LivF is the ATP-binding protein of a high-affinity branched-chain amino acid transporter, here from an unclassified member of the Bacillota. The site addressed by the 77-residue minibinder was a surface of helices and loops where hydrophobic side chains lay among charged ones.

Target sequence: MLEVRDLSVSYKGIPALRRVSLDVKQGEVVSVLGPNGAGKTTLLNAISGLVKPEADSSIRFVGKELVGQTPDVVVEAGVVQVPEGRQIFAELTVLENMEVGAVRRRDRKGIAKDIADMFDIFPELRGREKQYGGTLSGGEQQMLAIARALVAAPKLIMIDEPSMGLAPVVVQRIFRLIRDVITKRGVTVLLVEQNTALSFAVSDRAYILTQGSVAMQGTVEELSRDQRVKETYFRGRGGNQ

Starting binder sequence: DDDDDKDKKLEKKLMKIFESYLDYAKKNGLDADEFEEPYDEFKDYYDKNGGKDSYRQKVKMAVFIQQIEQYISQQNQ

The predicted pose of the binder on its target:
């Protein structure tokens, strides 16, 4: 479904991504893991058409090259990004935020059904349709951001650090939604995160990104057994090497 | 008609939000030059078409508003 090949990105001559290659198959949950500054957000922004990659880069989605396309063309292709930091339109109501998600759609009946379904999926938003997004809690704003992305009827949803700045109970709720709701709807997921345990719980495969390059990759099962991953992320938990 | 009025109202709100984010970036010394061309395109299209429906222009506006909001948020971290 998504094929990234030799993706390189520089900002004012400073490399942010260095020949990154990865793929995401239809119906998969794939994680990109790494610390802040590893290039995770740059990767998503390049796929979304928000930053221009270097000339030899390729990003293909369902056989279509996305490099050189504007973000509206990328969204029209069915690629939708949930950005870091609970970025909803604070000055729009809950309902209006969801309606913005539907801007690529013309099936009014299907849009109305999907918006109604969001209140079943996110009961925290029920009864707040006319409430402004800015008055919601951070966790509710993150749920609204995901709901807005789902209303777009994406083929690929890309989620940028959904756990950032949220209480653990809210984080668990969001990751259950990824596992239990988004994947059951047949939506393909590319997830960027720092927390390996959370990401491995919902993902099929992962890429470890360091300093703009892919350092490791594999199935979650393979990576869970890799001593370098265990030593870095699980060292203090059970002593297993 | 009712759907046209709702679309026009939503587009106006989105344009004001985009404008406010650009003003915030300028006021705080943030480099937001890459967002000015998309904003100018939306404003020109909106002014010429009286806020009437352009499916592609609405998608573009919504994406770029979300992007500039994300950029501003990252600069404040």
């Amino acid at each position: 479904m998504l094929e990234v090949r030799d993706l390189s990105v520089s900002y004012k001559g400073i490399p942010a991504l260095r020949r990154v290659s990865l793929d995401v198959k239809q119906g998969e949950v794939v994680s990109v893991l790494g610390p802040n500054g590893a290039g995770k957000t740059t990767l998503l922004n390049a796929i979304s058409g928000l930053v221009k990659p270097e000339a030899d880069s390729s990003i293909r989605f369902v056989g279509k090259e996305l490099v050189g396309q504007t973000p509206d063309v990328v969204v029209e292709a069915g690629v939708v990004q949930v950005p870091e930091g609970r970025q909803i339109f604070a000055e729009l109501t809950v309902l209006e935020n969801m309606e913005v998600g539907a801007v690529r759609r013309r099936d009014r009946k299907g849009i109305a059904k999907d918006i109604a379904d969001m209140f079943d999926i996110f009961p925290e938003l029920r009864g707040r349709e006319k409430q402004y997004g800015g008055t919601l809690s951070g966790g509710e704003q993150q749920m609204l951001a995901i709901a807005r992305a789902l209303v777009a009827a994406p083929k690929l949803i890309m989620i940028d650090e959904p756990s950032m700045g949220l209480a653990p109970v809210v984080v668990q709720r969001i990751f259950r939604l990824i596992r239990d709701v988004i994947t059951k709807r047949g939506v393909t997921v590319l997830l960027v995160e720092q927390n390996t345990a959370l990401s491995f719980a919902v993902s099929d495969r992962a890429y470890i990104l360091t300093q703009g390059s892919v350092a490791m990759q594999g199935t979650v099962e393979e990576l869970s057994r890799d001593q370098r991953v265990k030593e870095t992320y699980f060292r203090g938990r059970g002593g297993n090497q | 008609d009712d759907d046209d009025d709702k679309d026009k109202k939503l587009e106006k709100k989105l344009m004001k939000i985009f404008e406010s984010y650009l003003d915030y970036a300028k006021k705080n010394g943030l480099d937001a030059d890459e967002f000015e061309e998309p904003y100018d395109e939306f404003k020109d299209y909106y002014d010429k078409n009286g806020g009437k429906d352009s499916y592609r222009q609405k998608v573009k506006m919504a994406v770029f508003i979300q992007q500039i909001e994300q950029y501003i948020s990252q600069q404040n971290q």

At the outset, binder helix 1 lay against target residues E91, L92, E96, V100 and R108, while helix 3 ran from target E76 and R104 past P71 toward Q87 and F89. All structures and binding effects described here were computed, not measured. Each variant was built on, and compared with, the best design so far, termed the parent sequence.

## Variant 1: D3Y

With D3Y, predicted binding held steady against the parent sequence. D3, in binder helix 1, had formed a salt bridge with target R108, whereas the tyrosine found no lasting partner. This suggested that the ion pair contributed little. The change was not kept.

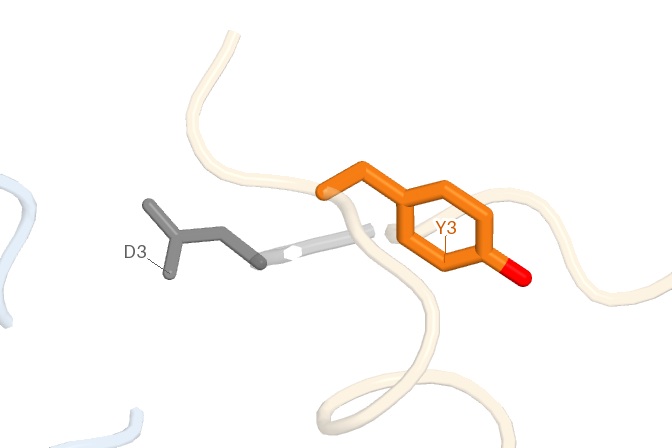
D3Y, with the old binder overlaid on the new pose, the old side chain gray and the new one orange; target residues, blue in other close-ups, are too distant to appear. These views use one predicted model apiece and draw its polar contacts as dashes; a bond that most other predictions lack is treated as absent in the text.

## Variant 2: Q74K

For Q74K, the likely result was no change in binding. Q74, near the end of binder helix 3, had only grazed target E84. Lysine could in principle pair with that acid, but the model was too uncertain to establish this, and the parent sequence stood.

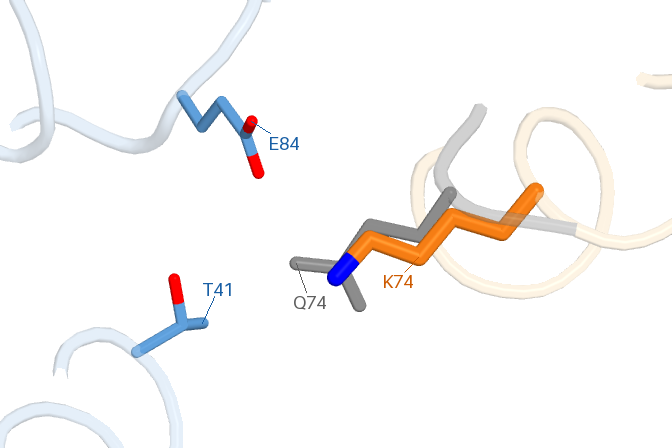
Q74K beside target T41 and E84.

## Variant 3: K13E/K60Y/Q66G/Q77R

K13E/K60Y/Q66G/Q77R was predicted to be unfavorable for binding. Binder K13 had formed a salt bridge with target E96, K60 had rested against target D72 and Q66 against target P83, while the terminal Q77 had no stable contact. The variant could not be placed reliably and was discarded. Charge repulsion near E96 or a glycine-weakened helix might have contributed, but no single change could be blamed.

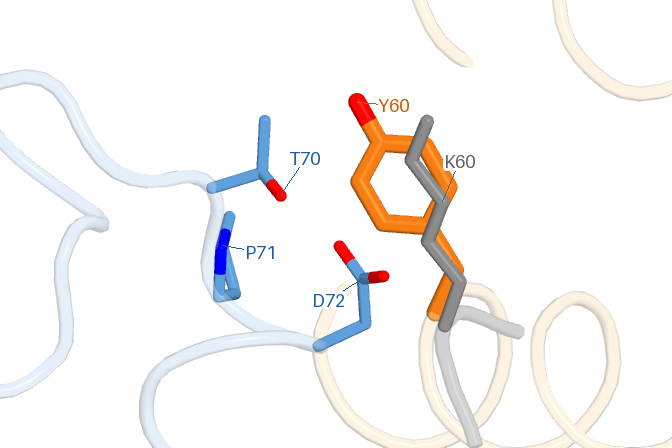
K60Y with target T70, P71 and D72.

## Variant 4: I65V

With I65V, predicted binding improved over the parent sequence. Both isoleucine and valine at this helix 3 position lay against target F89, so the contacts did not explain the gain. Valine, shorter by a methylene group, may have fitted more easily beside the ring. The change was carried forward.

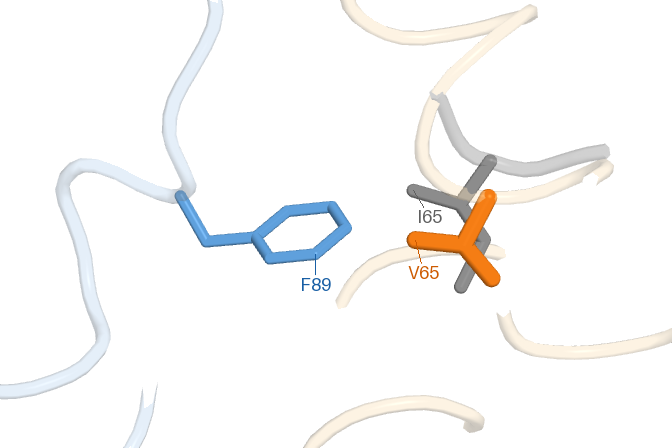
I65V beside target F89.

## Variant 5: K60F

For K60F, the expectation was much worse binding. K60, in binder helix 3, had lain against target D72, and no dependable arrangement emerged with phenylalanine. A flexible cationic side chain plausibly suited this acidic neighbor better than an aromatic ring, a reading consistent with variant 3, which included K60Y. Lysine was retained.

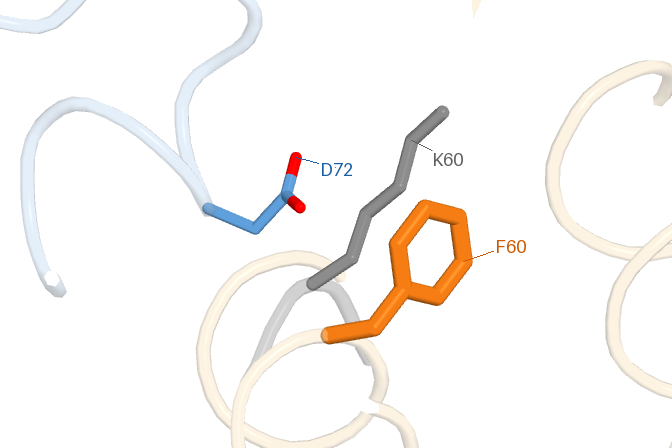
K60F beside target D72.

## Variant 6: K58L

K58L was computed to be strongly unfavorable for binding. K58, in binder helix 3, had merely brushed target V103, yet with leucine the position of the binder became uncertain. So slight a contact did not account for so large a loss. The change was rejected.

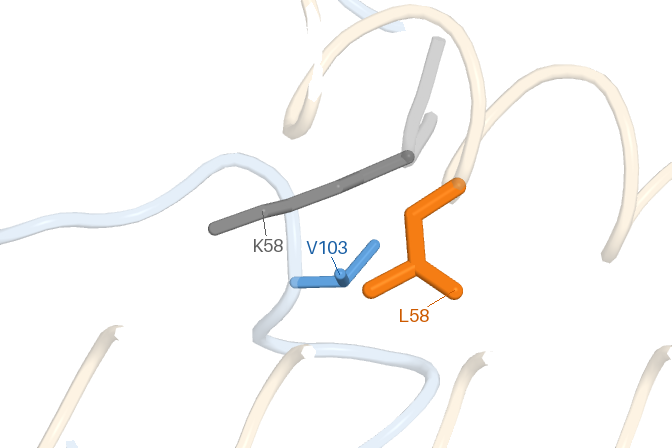
K58L near target V103.

## Variant 7: Y55F

With Y55F, modelled binding deteriorated relative to the parent sequence. Y55, early in binder helix 3, had hydrogen-bonded to target E76 and the backbone of R104. Phenylalanine still lay along the target loop from V103 to R106 but made neither bond. Since the side chains differ only by a hydroxyl, that group appeared to help anchor the ring. Tyrosine was kept.

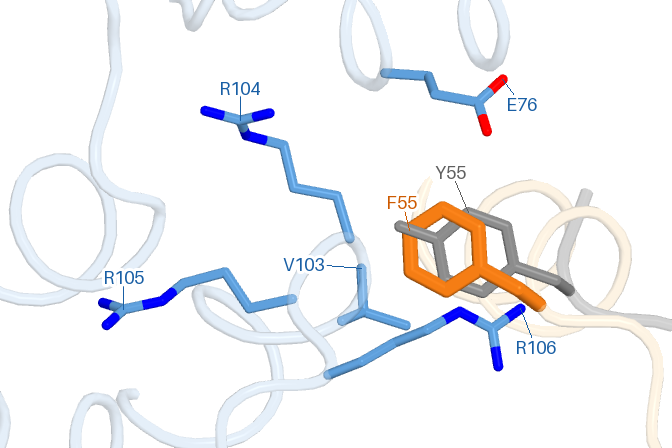
Y55F with target E76 and V103 to R106.

## Variant 8: S73Y

For S73Y, the likely result was better binding. S73, late in binder helix 3, had scarcely reached target Q87, whereas tyrosine lay across E84, G85 and Q87, presumably covering loop surface that serine was too small to use. Nearby, binder E69 gained contact with target Q87, and binder Q70 exchanged its packing against Q87 for a backbone hydrogen bond to it and a hydrogen bond to target N45. Binder L10 lost contact with target E99. S73Y entered the parent sequence.

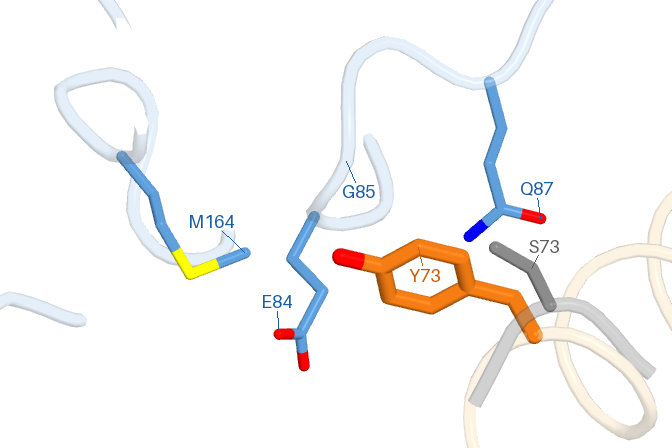
S73Y with target E84, G85, Q87 and M164, the old binder overlaid on the new pose.

## Variant 9: Y55D/R56N/V59N/Y73M

Y55D/R56N/V59N/Y73M was highly unfavorable for predicted binding. It removed the interface tyrosines at both ends of binder helix 3, the arginine paired with target D72, and the valine lying against target E76 and R104. No trustworthy complex was obtained. An aspartate near E76 may have added repulsion to the loss of packing, although the individual effects could not be separated. None of the changes was kept.

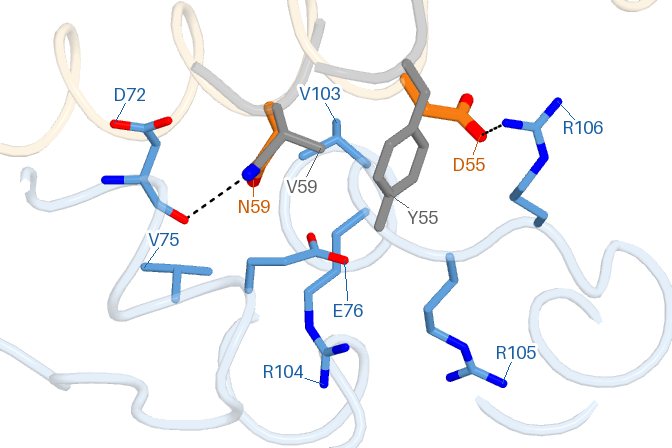
Y55D and V59N with target D72, V75, E76 and V103 to R106.

## Variant 10: Q70T

With Q70T, computed binding stayed level with the parent sequence. Threonine at this helix 3 position preserved the contact with target P83 and the backbone hydrogen bond to Q87, but lacked glutamine's hydrogen bond to N45. That bond therefore seemed dispensable. Glutamine remained in place.

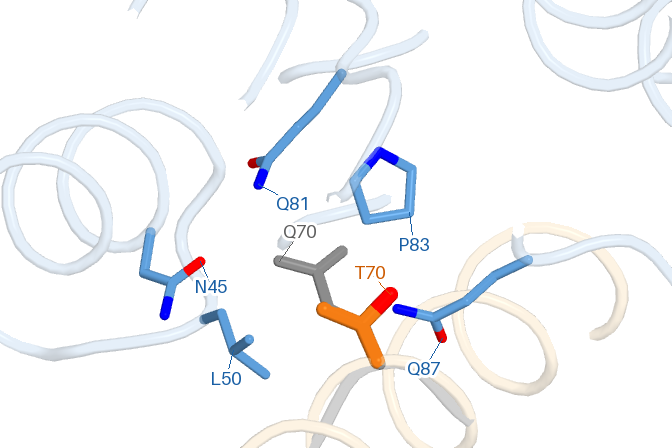
Q70T with target N45, P83 and Q87 among its neighbors.

## Variant 11: I17W

For I17W, the prediction was far worse binding. I17, in binder helix 1, had nestled against target F89, E91 and L92, and the tryptophan variant had no well-defined placement. The indole was probably too bulky for a space that suited a compact aliphatic group. The change was dropped.

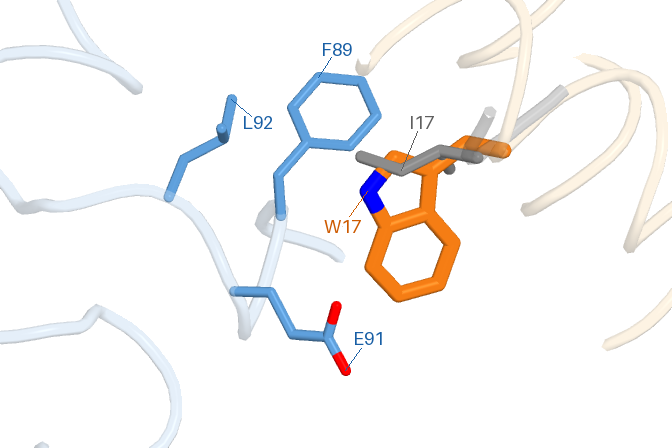
I17W with target F89, E91 and L92.

## Variant 12: E69Q

E69Q was predicted to be favorable for binding. E69, in binder helix 3, had rested against target Q87 and F89. Glutamine kept the F89 contact and added a hydrogen bond to the backbone of target I88. An amide can donate hydrogen bonds, unlike a carboxylate, and costs less to shield from water, either of which might explain the gain. The change was adopted.

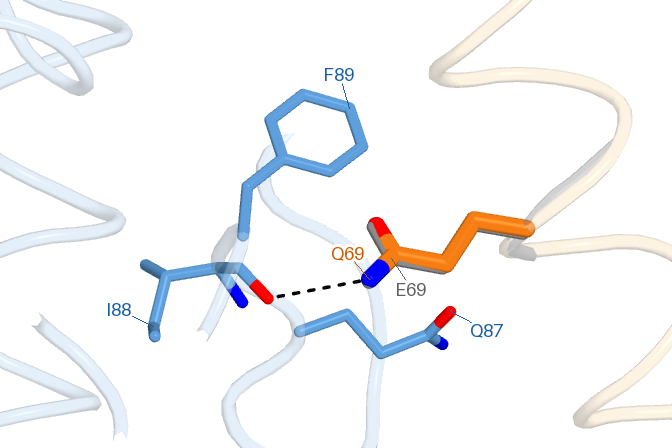
E69Q with target Q87, I88 and F89.

## Variant 13: D53L/V59I/A62V/Q74K

With D53L/V59I/A62V/Q74K, modelled binding improved over the parent sequence. In binder helix 3, V59 had touched target E76 and R104, whereas I59 met D72, V75, V103 and R104. Binder V62 added target V100 to alanine's contact with V103, and binder K74 replaced a hydrogen bond to target N45 with a salt bridge to E84. Loop position 53 had no persistent contact before or after. Elsewhere, binder R56 gained a salt bridge with target D72, while binder F35 parted from target L50 and binder V63 from target D72 and V75.

Fuller hydrophobic packing was a plausible cause, particularly as Q74K alone had appeared neutral in an earlier background, but no change was isolated here. All four were carried forward.

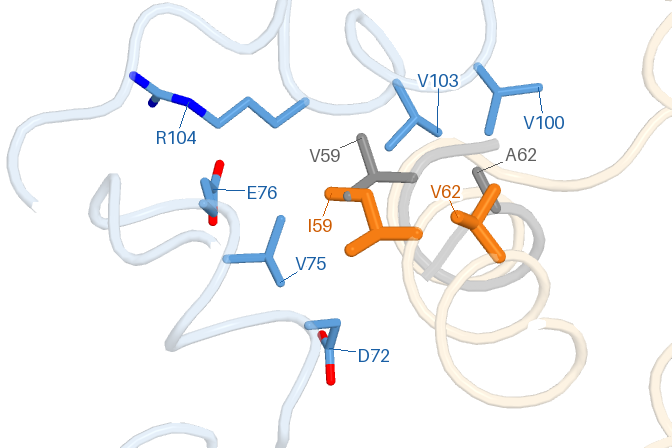
V59I and A62V with target D72, V75, E76, V100, V103 and R104.

## Variant 14: D3Y

For D3Y in the updated parent sequence, the likely result was again no change in binding. Tyrosine now leaned against target R108, though without aspartate's salt bridge. Both tests thus suggested that this end of helix 1 did not depend on the charge at position 3. Aspartate was retained.

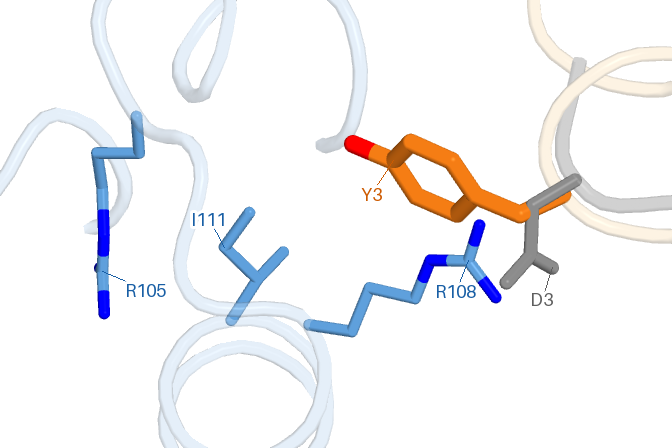
D3Y with target R105, R108 and I111.

## Variant 15: R56K

R56K was neutral for predicted binding. R56, in binder helix 3, had formed salt bridges with target D72 and E76. Lysine paired only with E76, while binder V63 gained contact with D72. Either cation seemed adequate for this acidic patch, and the parent sequence was unchanged.

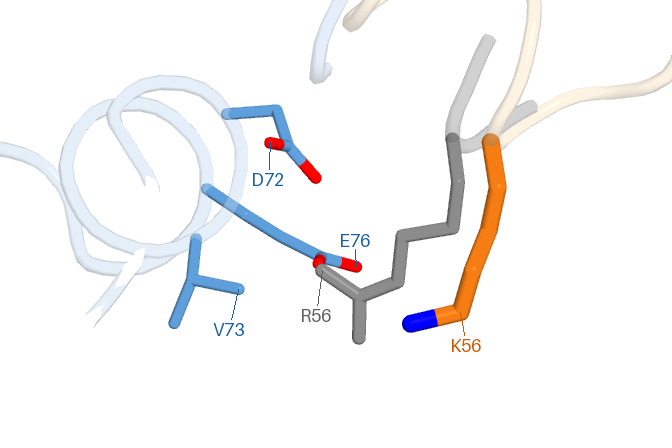
R56K with target D72, V73 and E76.

## Variant 16: Q66D

With Q66D, computed binding held steady against the parent sequence. Q66, in binder helix 3, had lain against target F89; aspartate instead formed a salt bridge with target R148 and a backbone hydrogen bond to Q87. Binder Q70 gained contact with target P83, and binder Y73 lost contact with target Q87. The new polar interactions may simply have offset the lost packing. The change was not adopted.

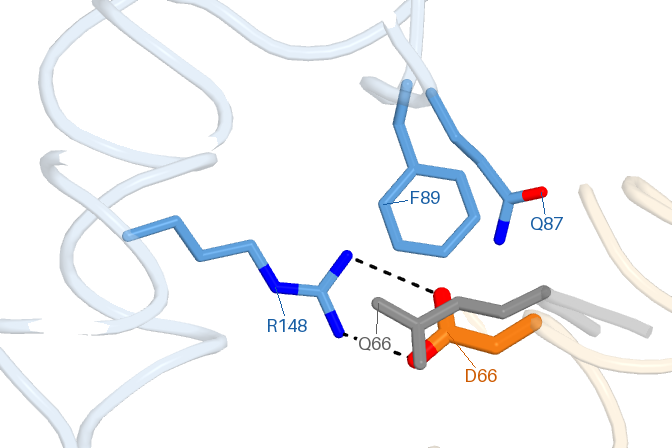
Q66D with target Q87, F89 and R148.

## The final design and the preferences of the site

The best design carried D53L/V59I/A62V/I65V/E69Q/S73Y/Q74K. It was predicted to bind far better than the starting design, and its interface was modelled with confidence.

Final binder sequence: DDDDDKDKKLEKKLMKIFESYLDYAKKNGLDADEFEEPYDEFKDYYDKNGGKLSYRQKIKMVVFVQQIQQYIYKQNQ

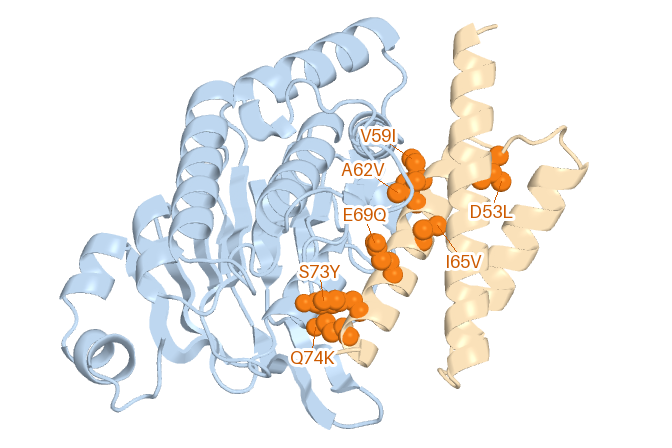
The final complex, with the target pale blue, the binder pale orange and side chains that differ from the start as orange spheres.

Overall, the predictions favored a core of moderately sized aliphatic side chains: binder L10, L14, I17 and V65 over the patch formed by target F89, L92 and V100, with binder I59 and V62, introduced together, beside target V103. The acidic patch at target D72 and E76 was best matched by a hydrogen-bonding tyrosine at binder position 55, arginine or lysine at 56, and lysine at 60. Along the target loop from E84 to F89, the models preferred a neutral amide at binder position 69 and a tyrosine at 73. Binder positions 3, 66, 70 and 74 tolerated the single changes tried, and gaining or losing a salt bridge did not by itself foretell the outcome. The predictions argued against a bulky ring at 17, an aromatic residue at 60, leucine in place of K58, and removal of the hydroxyl from Y55.